Redesigning a nanobody against holo-[acyl-carrier-protein] synthase

The target is bacterial holo-[acyl-carrier-protein] synthase: MITGIGVDIIQLRRIKNAIERWQERFISRVYTQGEINYCRRQKMEFIHFAARFAAKEATMKALGRRVGWENIEIINDERGKPSIKLSDGVRGVAMEQQAEKIFLSLSHDGAYAIAQVVTTK

The starting nanobody, numbered sequentially along its chain: EVQLVESGGGLVQPGGSLRLSCAASDYTISNAAVGWYRQAPGKGREFVAAISGSGSTNYADSVKGRFTISRDNSKNTVYLQMNSLRAEDTAVYYCAAPKNSETFQLYWGQGTQVTVSS

In silico complex, binder last:
Amino acid sequence: MITGIGVDIIQLRRIKNAIERWQERFISRVYTQGEINYCRRQKMEFIHFAARFAAKEATMKALGRRVGWENIEIINDERGKPSIKLSDGVRGVAMEQQAEKIFLSLSHDGAYAIAQVVTTK
Amino acid sequence: EVQLVESGGGLVQPGGSLRLSCAASDYTISNAAVGWYRQAPGKGREFVAAISGSGSTNYADSVKGRFTISRDNSKNTVYLQMNSLRAEDTAVYYCAAPKNSETFQLYWGQGTQVTVSS
């Protein structure tokens, strides 16, 4: 049973500009160290940063609750499949919303990245 | 093997109180989110309350002000204090905890029956 849906689309330029202007101040406010390490290993790192930003926003929409970006971590398995890890405080919100499973899909094309999140019982 | 064991259920009159316990074995609750859920006959399972590892609490609207979730790390146990009980609180109560930090999958207890009846 679906308990929430969220979608977010973000311009890659917006994320690229924020990183170039604010550098570590922006990055450390939004991303976990694990996310930073992952994105920095990739070709075209800004795409991966943007996708993660969109995923965090989509997750908040699916849960119906605003939380800090760093409390929603996108992790990748050894084959690169993304999934969502929530910090301790946000886990309580997920339990309240009966979000027992969270599914994530990411895509990018041209100037945009998009993320969709579905939560189920 | 991980086990969550609920206890403290029973028969109580409207307006009464019960305290449920969820004792964990092979699972350390001190840094884990733990939730209480309930299921009445013929209905789906619904959220009741949760406590995070840091101690933040969340409650369903139907129980706010009447139920209190708490944790005793020395006993590896989470409690649900239920006050001002009503007939609609009649259900099997389950506790649940995450299997690990990277998924939302939960361990579930077997449940304890709470019956509120005159």

Every structure and binding outcome here comes from computation, not from experiment.

The first variant is A32Y, in the nanobody's CDR1, where alanine only grazes the target's D88. Predicted binding is stronger, and Y32 is kept. The tyrosine also just brushes D88, while the binder's N58 settles against the target's G92 and its P98 leaves the target's M95. Any benefit seems indirect.

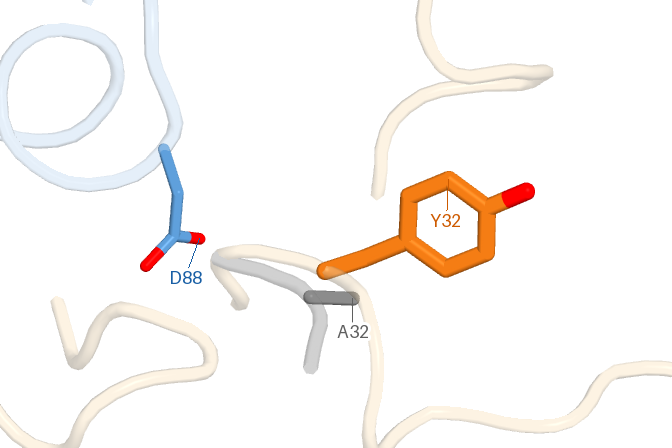
A32Y beside the target's D88, with the old side chain gray, the new one orange and target residues blue. In every panel, a dashed line is a polar contact in that particular model; the discussion ignores those that don't recur across predictions.

Next comes G35H/N100K/L106V. G35 and N100 lightly touch the target's M95 and R91, respectively, and L106 rests on its E100. Computed binding goes down sharply, with no reliable pose. Histidine may crowd M95, or lysine may repel R91, but the causes cannot be separated.

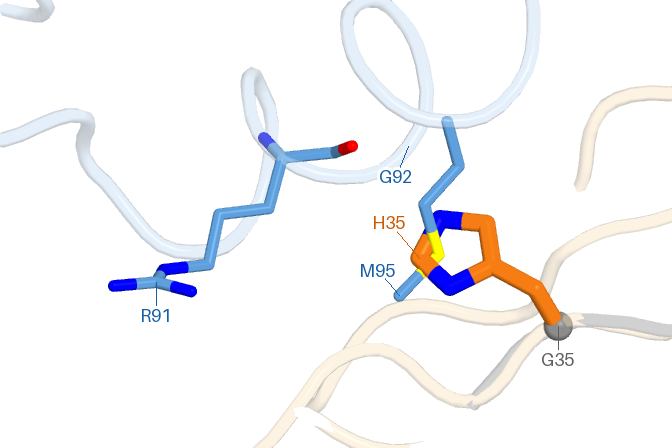
G35H near the target's R91, G92 and M95, with the variant laid onto the earlier design's pose.

In Y32K/N58W/T103I, the outgoing Y32 skims the target's D88, N58 contacts its G92 and hydrogen-bonds to its E96, and T103 makes a backbone hydrogen bond to its R91. Predicted binding is about the same, so the variant is set aside. W58 spreads over G92, V93 and E96 of the target helix, K32 hardly reaches D88, and I103 has no stable contact. The binder's S52 and S54 lose side-chain bonds to D88 while its A33 gains a backbone bond there, so gains and losses may cancel.

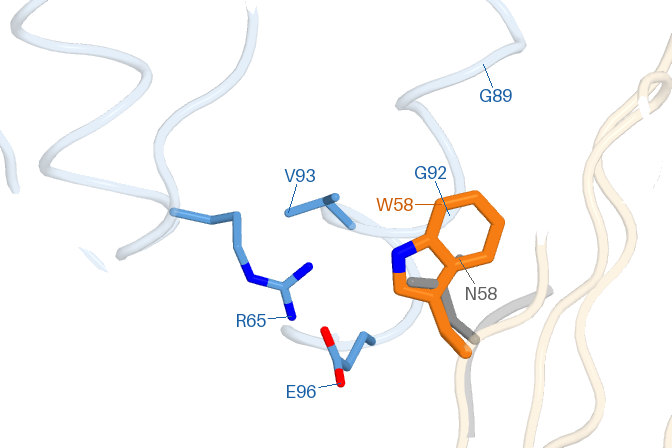
N58W with the target's R65, G89, G92, V93 and E96.

A33V/S52R/S54I changes an alanine lying against the target's M95 and the CDR2 serines that hydrogen-bond to its D88. Predicted binding is far weaker, and no convincing complex emerges. Arginine might seem a natural partner for aspartate, but all the replacements are bulkier, and together they may not fit so near the helix.

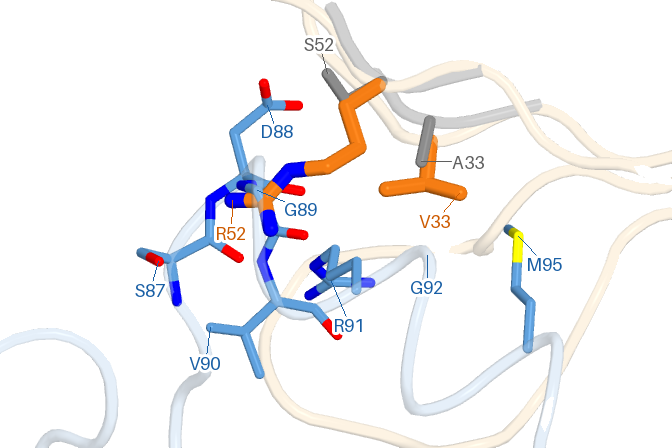
A33V and S52R, laid onto the earlier design's pose, by the target's S87 through G92 and M95.

Y59F removes the hydroxyl from a CDR2 tyrosine that barely reaches the target's E96. Computed binding hardly moves, and Y59 stays. Phenylalanine makes no lasting contact, suggesting that the hydroxyl contributes little.

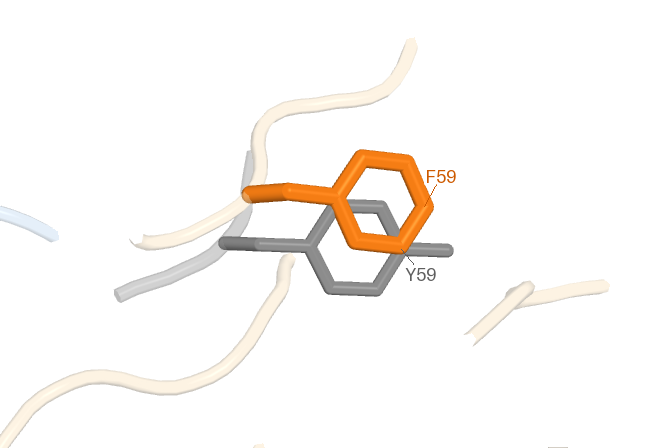
Y59F, with no target residue close enough to draw.

Y32L revisits the tyrosine at the fringe of the target's D88. Computed binding goes up, making this the best design so far. Yet leucine has no steady target contact, the binder's N58 loses its bond to the target's E96, and its P98 slips off the target's R91. The contacts do not explain the gain.

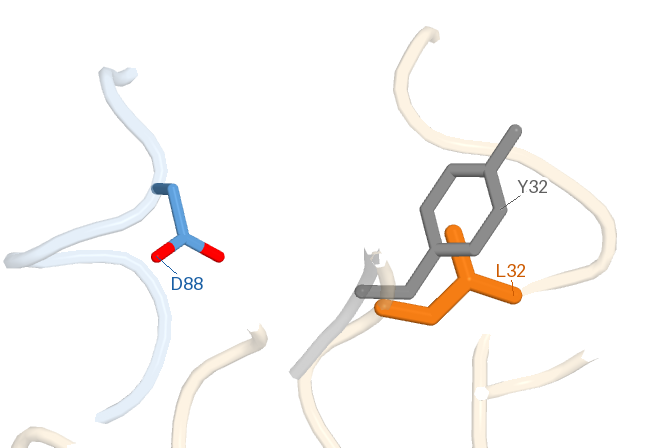
Y32L near the target's D88.

N58Y replaces the CDR2 asparagine that now rests on the target's G92. Predicted binding is weaker. Tyrosine keeps that contact and hydrogen-bonds to the backbone of the target's G89, and the framework's R45 gains a salt bridge to the target's E100. But in CDR3, F104 leaves the target's R91 and Q105 loses its backbone pairing with E100. The larger ring may shift the nanobody at that loop's expense.

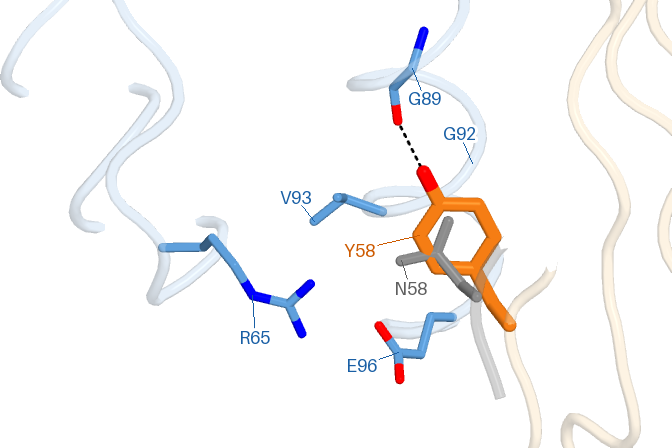
N58Y with the target's R65, G89, G92, V93 and E96.

K99L alters a CDR3 lysine with no consistent target contact. Computed binding goes down. Leucine finds no partner either, and although some contacts form elsewhere, the binder's Q105 again loses its pairing with the target's E100. A residue can apparently matter through its effect on the loop around it.

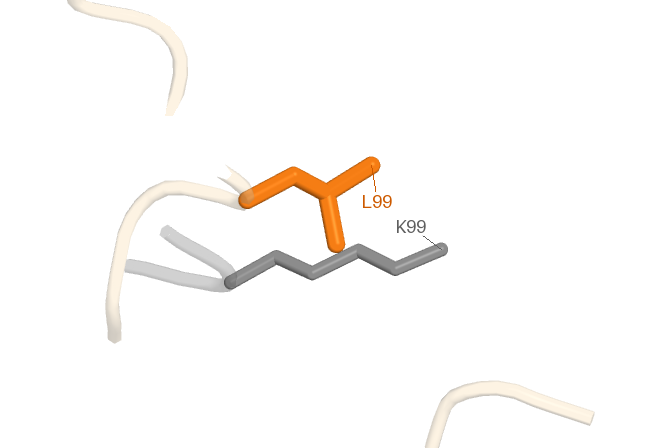
K99L, with no target residue near enough to show.

A96Y puts a large ring at the base of CDR3, where alanine just touches the target's M95. Predicted binding is much weaker, and the nanobody has no dependable pose. There is probably too little room here for tyrosine.

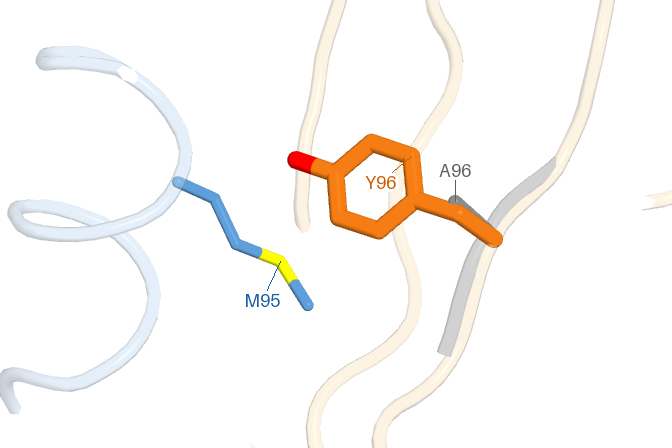
A96Y beside the target's M95, with the variant laid onto the earlier design's pose.

G53A/N100L/T103P spans CDR2 and CDR3. The backbones of G53 and T103 hydrogen-bond to the target's D88 and R91, respectively, and N100 grazes R91. Computed binding drops steeply, leaving no trustworthy pose. Alanine and proline both restrict backbone shape, which could disturb those bonds, though this variant cannot single out a cause.

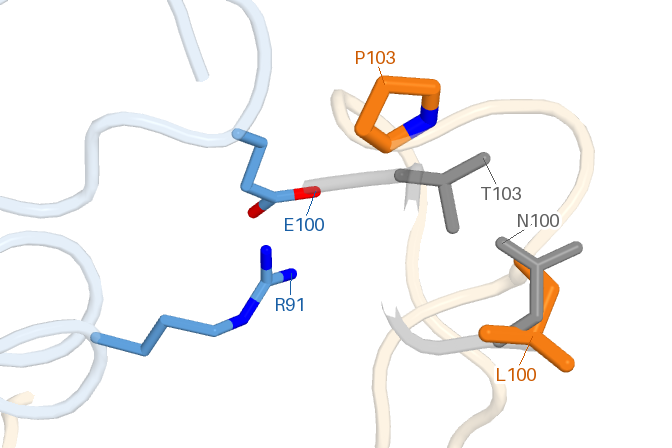
T103P and N100L near the target's R91 and E100, with the variant laid onto the earlier design's pose.

Q105Y changes the glutamine whose backbone pairs with that of the target's E100, on a strand. The result is weaker predicted binding. Tyrosine leans on the target's K101, but the pairing disappears, and the new packing seems a poor substitute.

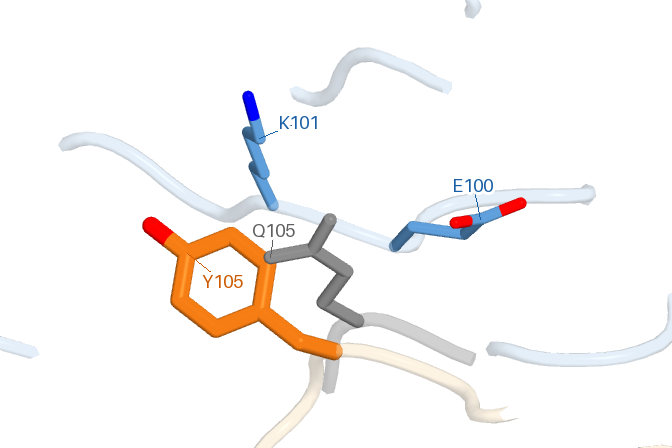
Q105Y with the target's E100 and K101.

F104W enlarges the CDR3 ring that nestles among the target's I84, L86, R91, E100 and I102. Computed binding goes down. Tryptophan keeps R91 and I102, reaches A94, M95 and K101, and hydrogen-bonds to the backbone of the target's A99, but it leaves I84, L86 and E100. The binder's T103 and Q105 also lose their backbone bonds, so the larger ring probably displaces the loop.

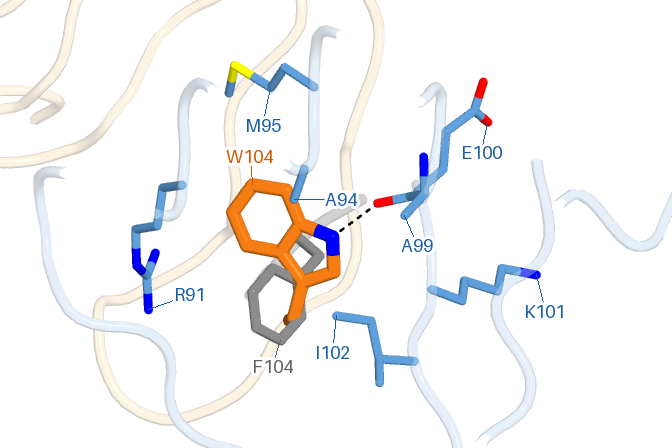
F104W among the target's R91, A94, M95, A99, E100, K101 and I102.

E102G strips the side chain from a CDR3 glutamate that has no steady hold on the target. Predicted binding becomes far weaker. Glycine barely meets the target's R91, the binder's F104 loses its packing there, and its Q105 no longer pairs with the target's E100. Glycine may loosen the loop, and losing a negative charge near the target's K85 and R91 could also hurt.

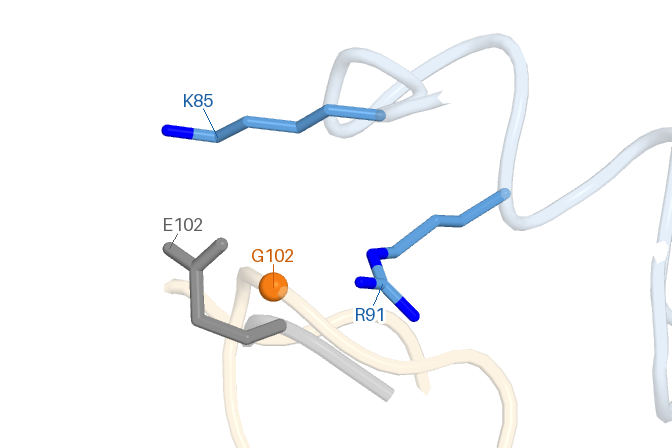
E102G near the target's K85 and R91.

V34W/P98W/F104Y makes three aromatic substitutions. V34 brushes the target's M95, P98 brushes its R91 and M95, and F104 sits between its helix and strands. Computed binding goes up, and all three mutations are carried forward. W34 still barely touches M95, but W98 lies against R91 and M95 and hydrogen-bonds to the R91 backbone. Y104 contacts the target's L86, E100, K101 and I102 and bonds to its A99 backbone. At the target's D88, the binder's L32 packs and its A33 makes a backbone bond, while S52 and S54 give up side-chain bonds. Rings that both pack and hydrogen-bond plausibly help, but no mutation can be credited alone.

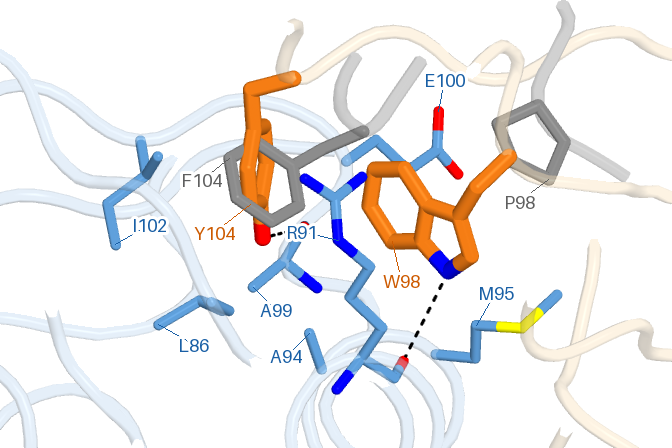
F104Y and P98W with the target's L86, R91, A94, M95, A99, E100 and I102.

T103P is now tried by itself, at the threonine whose backbone bonds to the target's R91. Predicted binding is much weaker. Proline makes no stable contact, and the binder also loses L32's packing on the target's D88 and E102's salt bridge to its K85. Isoleucine lost the same R91 bond in an earlier combination without an overall penalty, so proline's rigidity may be the larger problem.

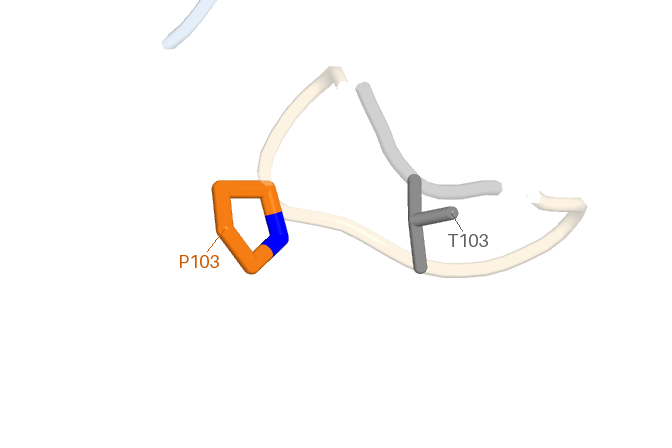
T103P, with the old binder laid onto the new pose and no target residue close enough to draw.

N100L, also by itself, replaces an asparagine that now makes a backbone hydrogen bond to the target's R91. Computed binding falls a long way. Leucine keeps that bond and packs on the target's D88 and R91, and the CDR2 serines regain their bonds to D88. However, the binder's S101 loses its backbone bond to R91, and L32 and A33 lose their grip on D88. A hydrophobic side chain between these charged residues may unsettle its neighbors.

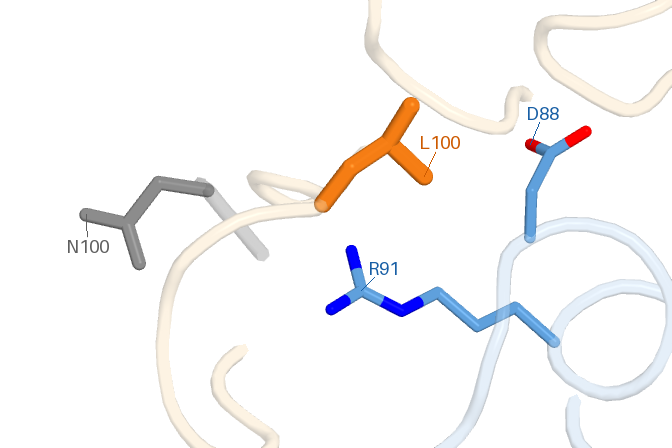
N100L with the target's D88 and R91.

N100L/T103P/Y104F changes both of those R91-bonded residues and removes the hydroxyl from Y104, which lies along the target's strands and bonds to its A99 backbone. Predicted binding is far weaker, with no credible pose. N100L and T103P were each damaging alone, so this says little about the hydroxyl.

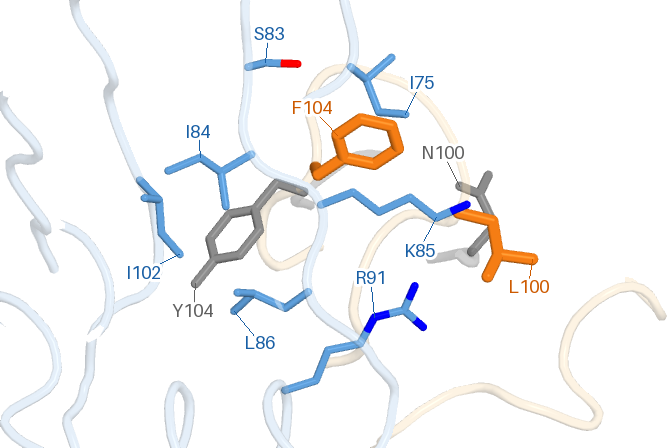
Y104F and N100L with the target's I75, S83, I84, K85, L86, R91 and I102.

The best design overall carries A32L/V34W/P98W/F104Y. Its predicted binding is far stronger than that of the start, and its interface is modelled with confidence: EVQLVESGGGLVQPGGSLRLSCAASDYTISNLAWGWYRQAPGKGREFVAAISGSGSTNYADSVKGRFTISRDNSKNTVYLQMNSLRAEDTAVYYCAAWKNSETYQLYWGQGTQVTVSS

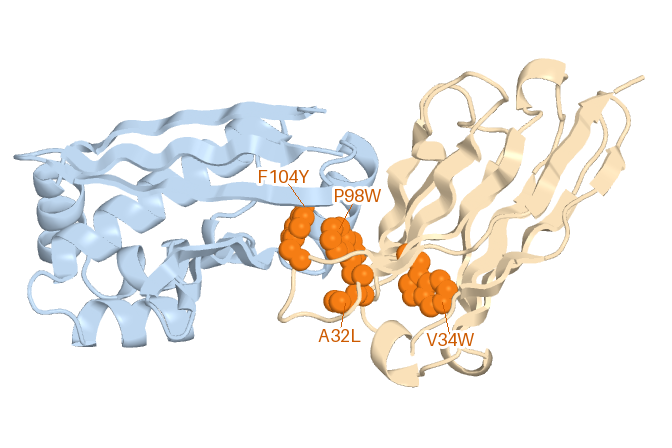
The final complex, with the target pale blue, the binder pale orange and side chains that differ from the start as orange spheres.

The predictions favor a binder that grips the target's helix at D88, R91 and M95 and extends onto the neighboring strands. Around D88, they favor leucine at binder position 32 and small residues at 33 and 52 to 54, with the backbones of A33, G53 and S54 supplying hydrogen bonds. The target's M95 is covered by the binder's Y37, F47, A50 and W98, and its E96 is met by the small, polar N58. Its R91 takes packing from W98 and backbone bonds from the binder's N100, S101 and T103.

Along the strands, the favored design places a single aromatic ring at binder position 104, tyrosine in the best combination, and forms salt bridges from its E102 to the target's K85 and from its R45 to the target's E100. In the binder, the predictions argue against tyrosine at 58, 96 or 105, tryptophan at 104, leucine at 99 or 100, glycine at 102 and proline at 103. Extra contacts tend not to pay when they disturb the way CDR3 meets the target.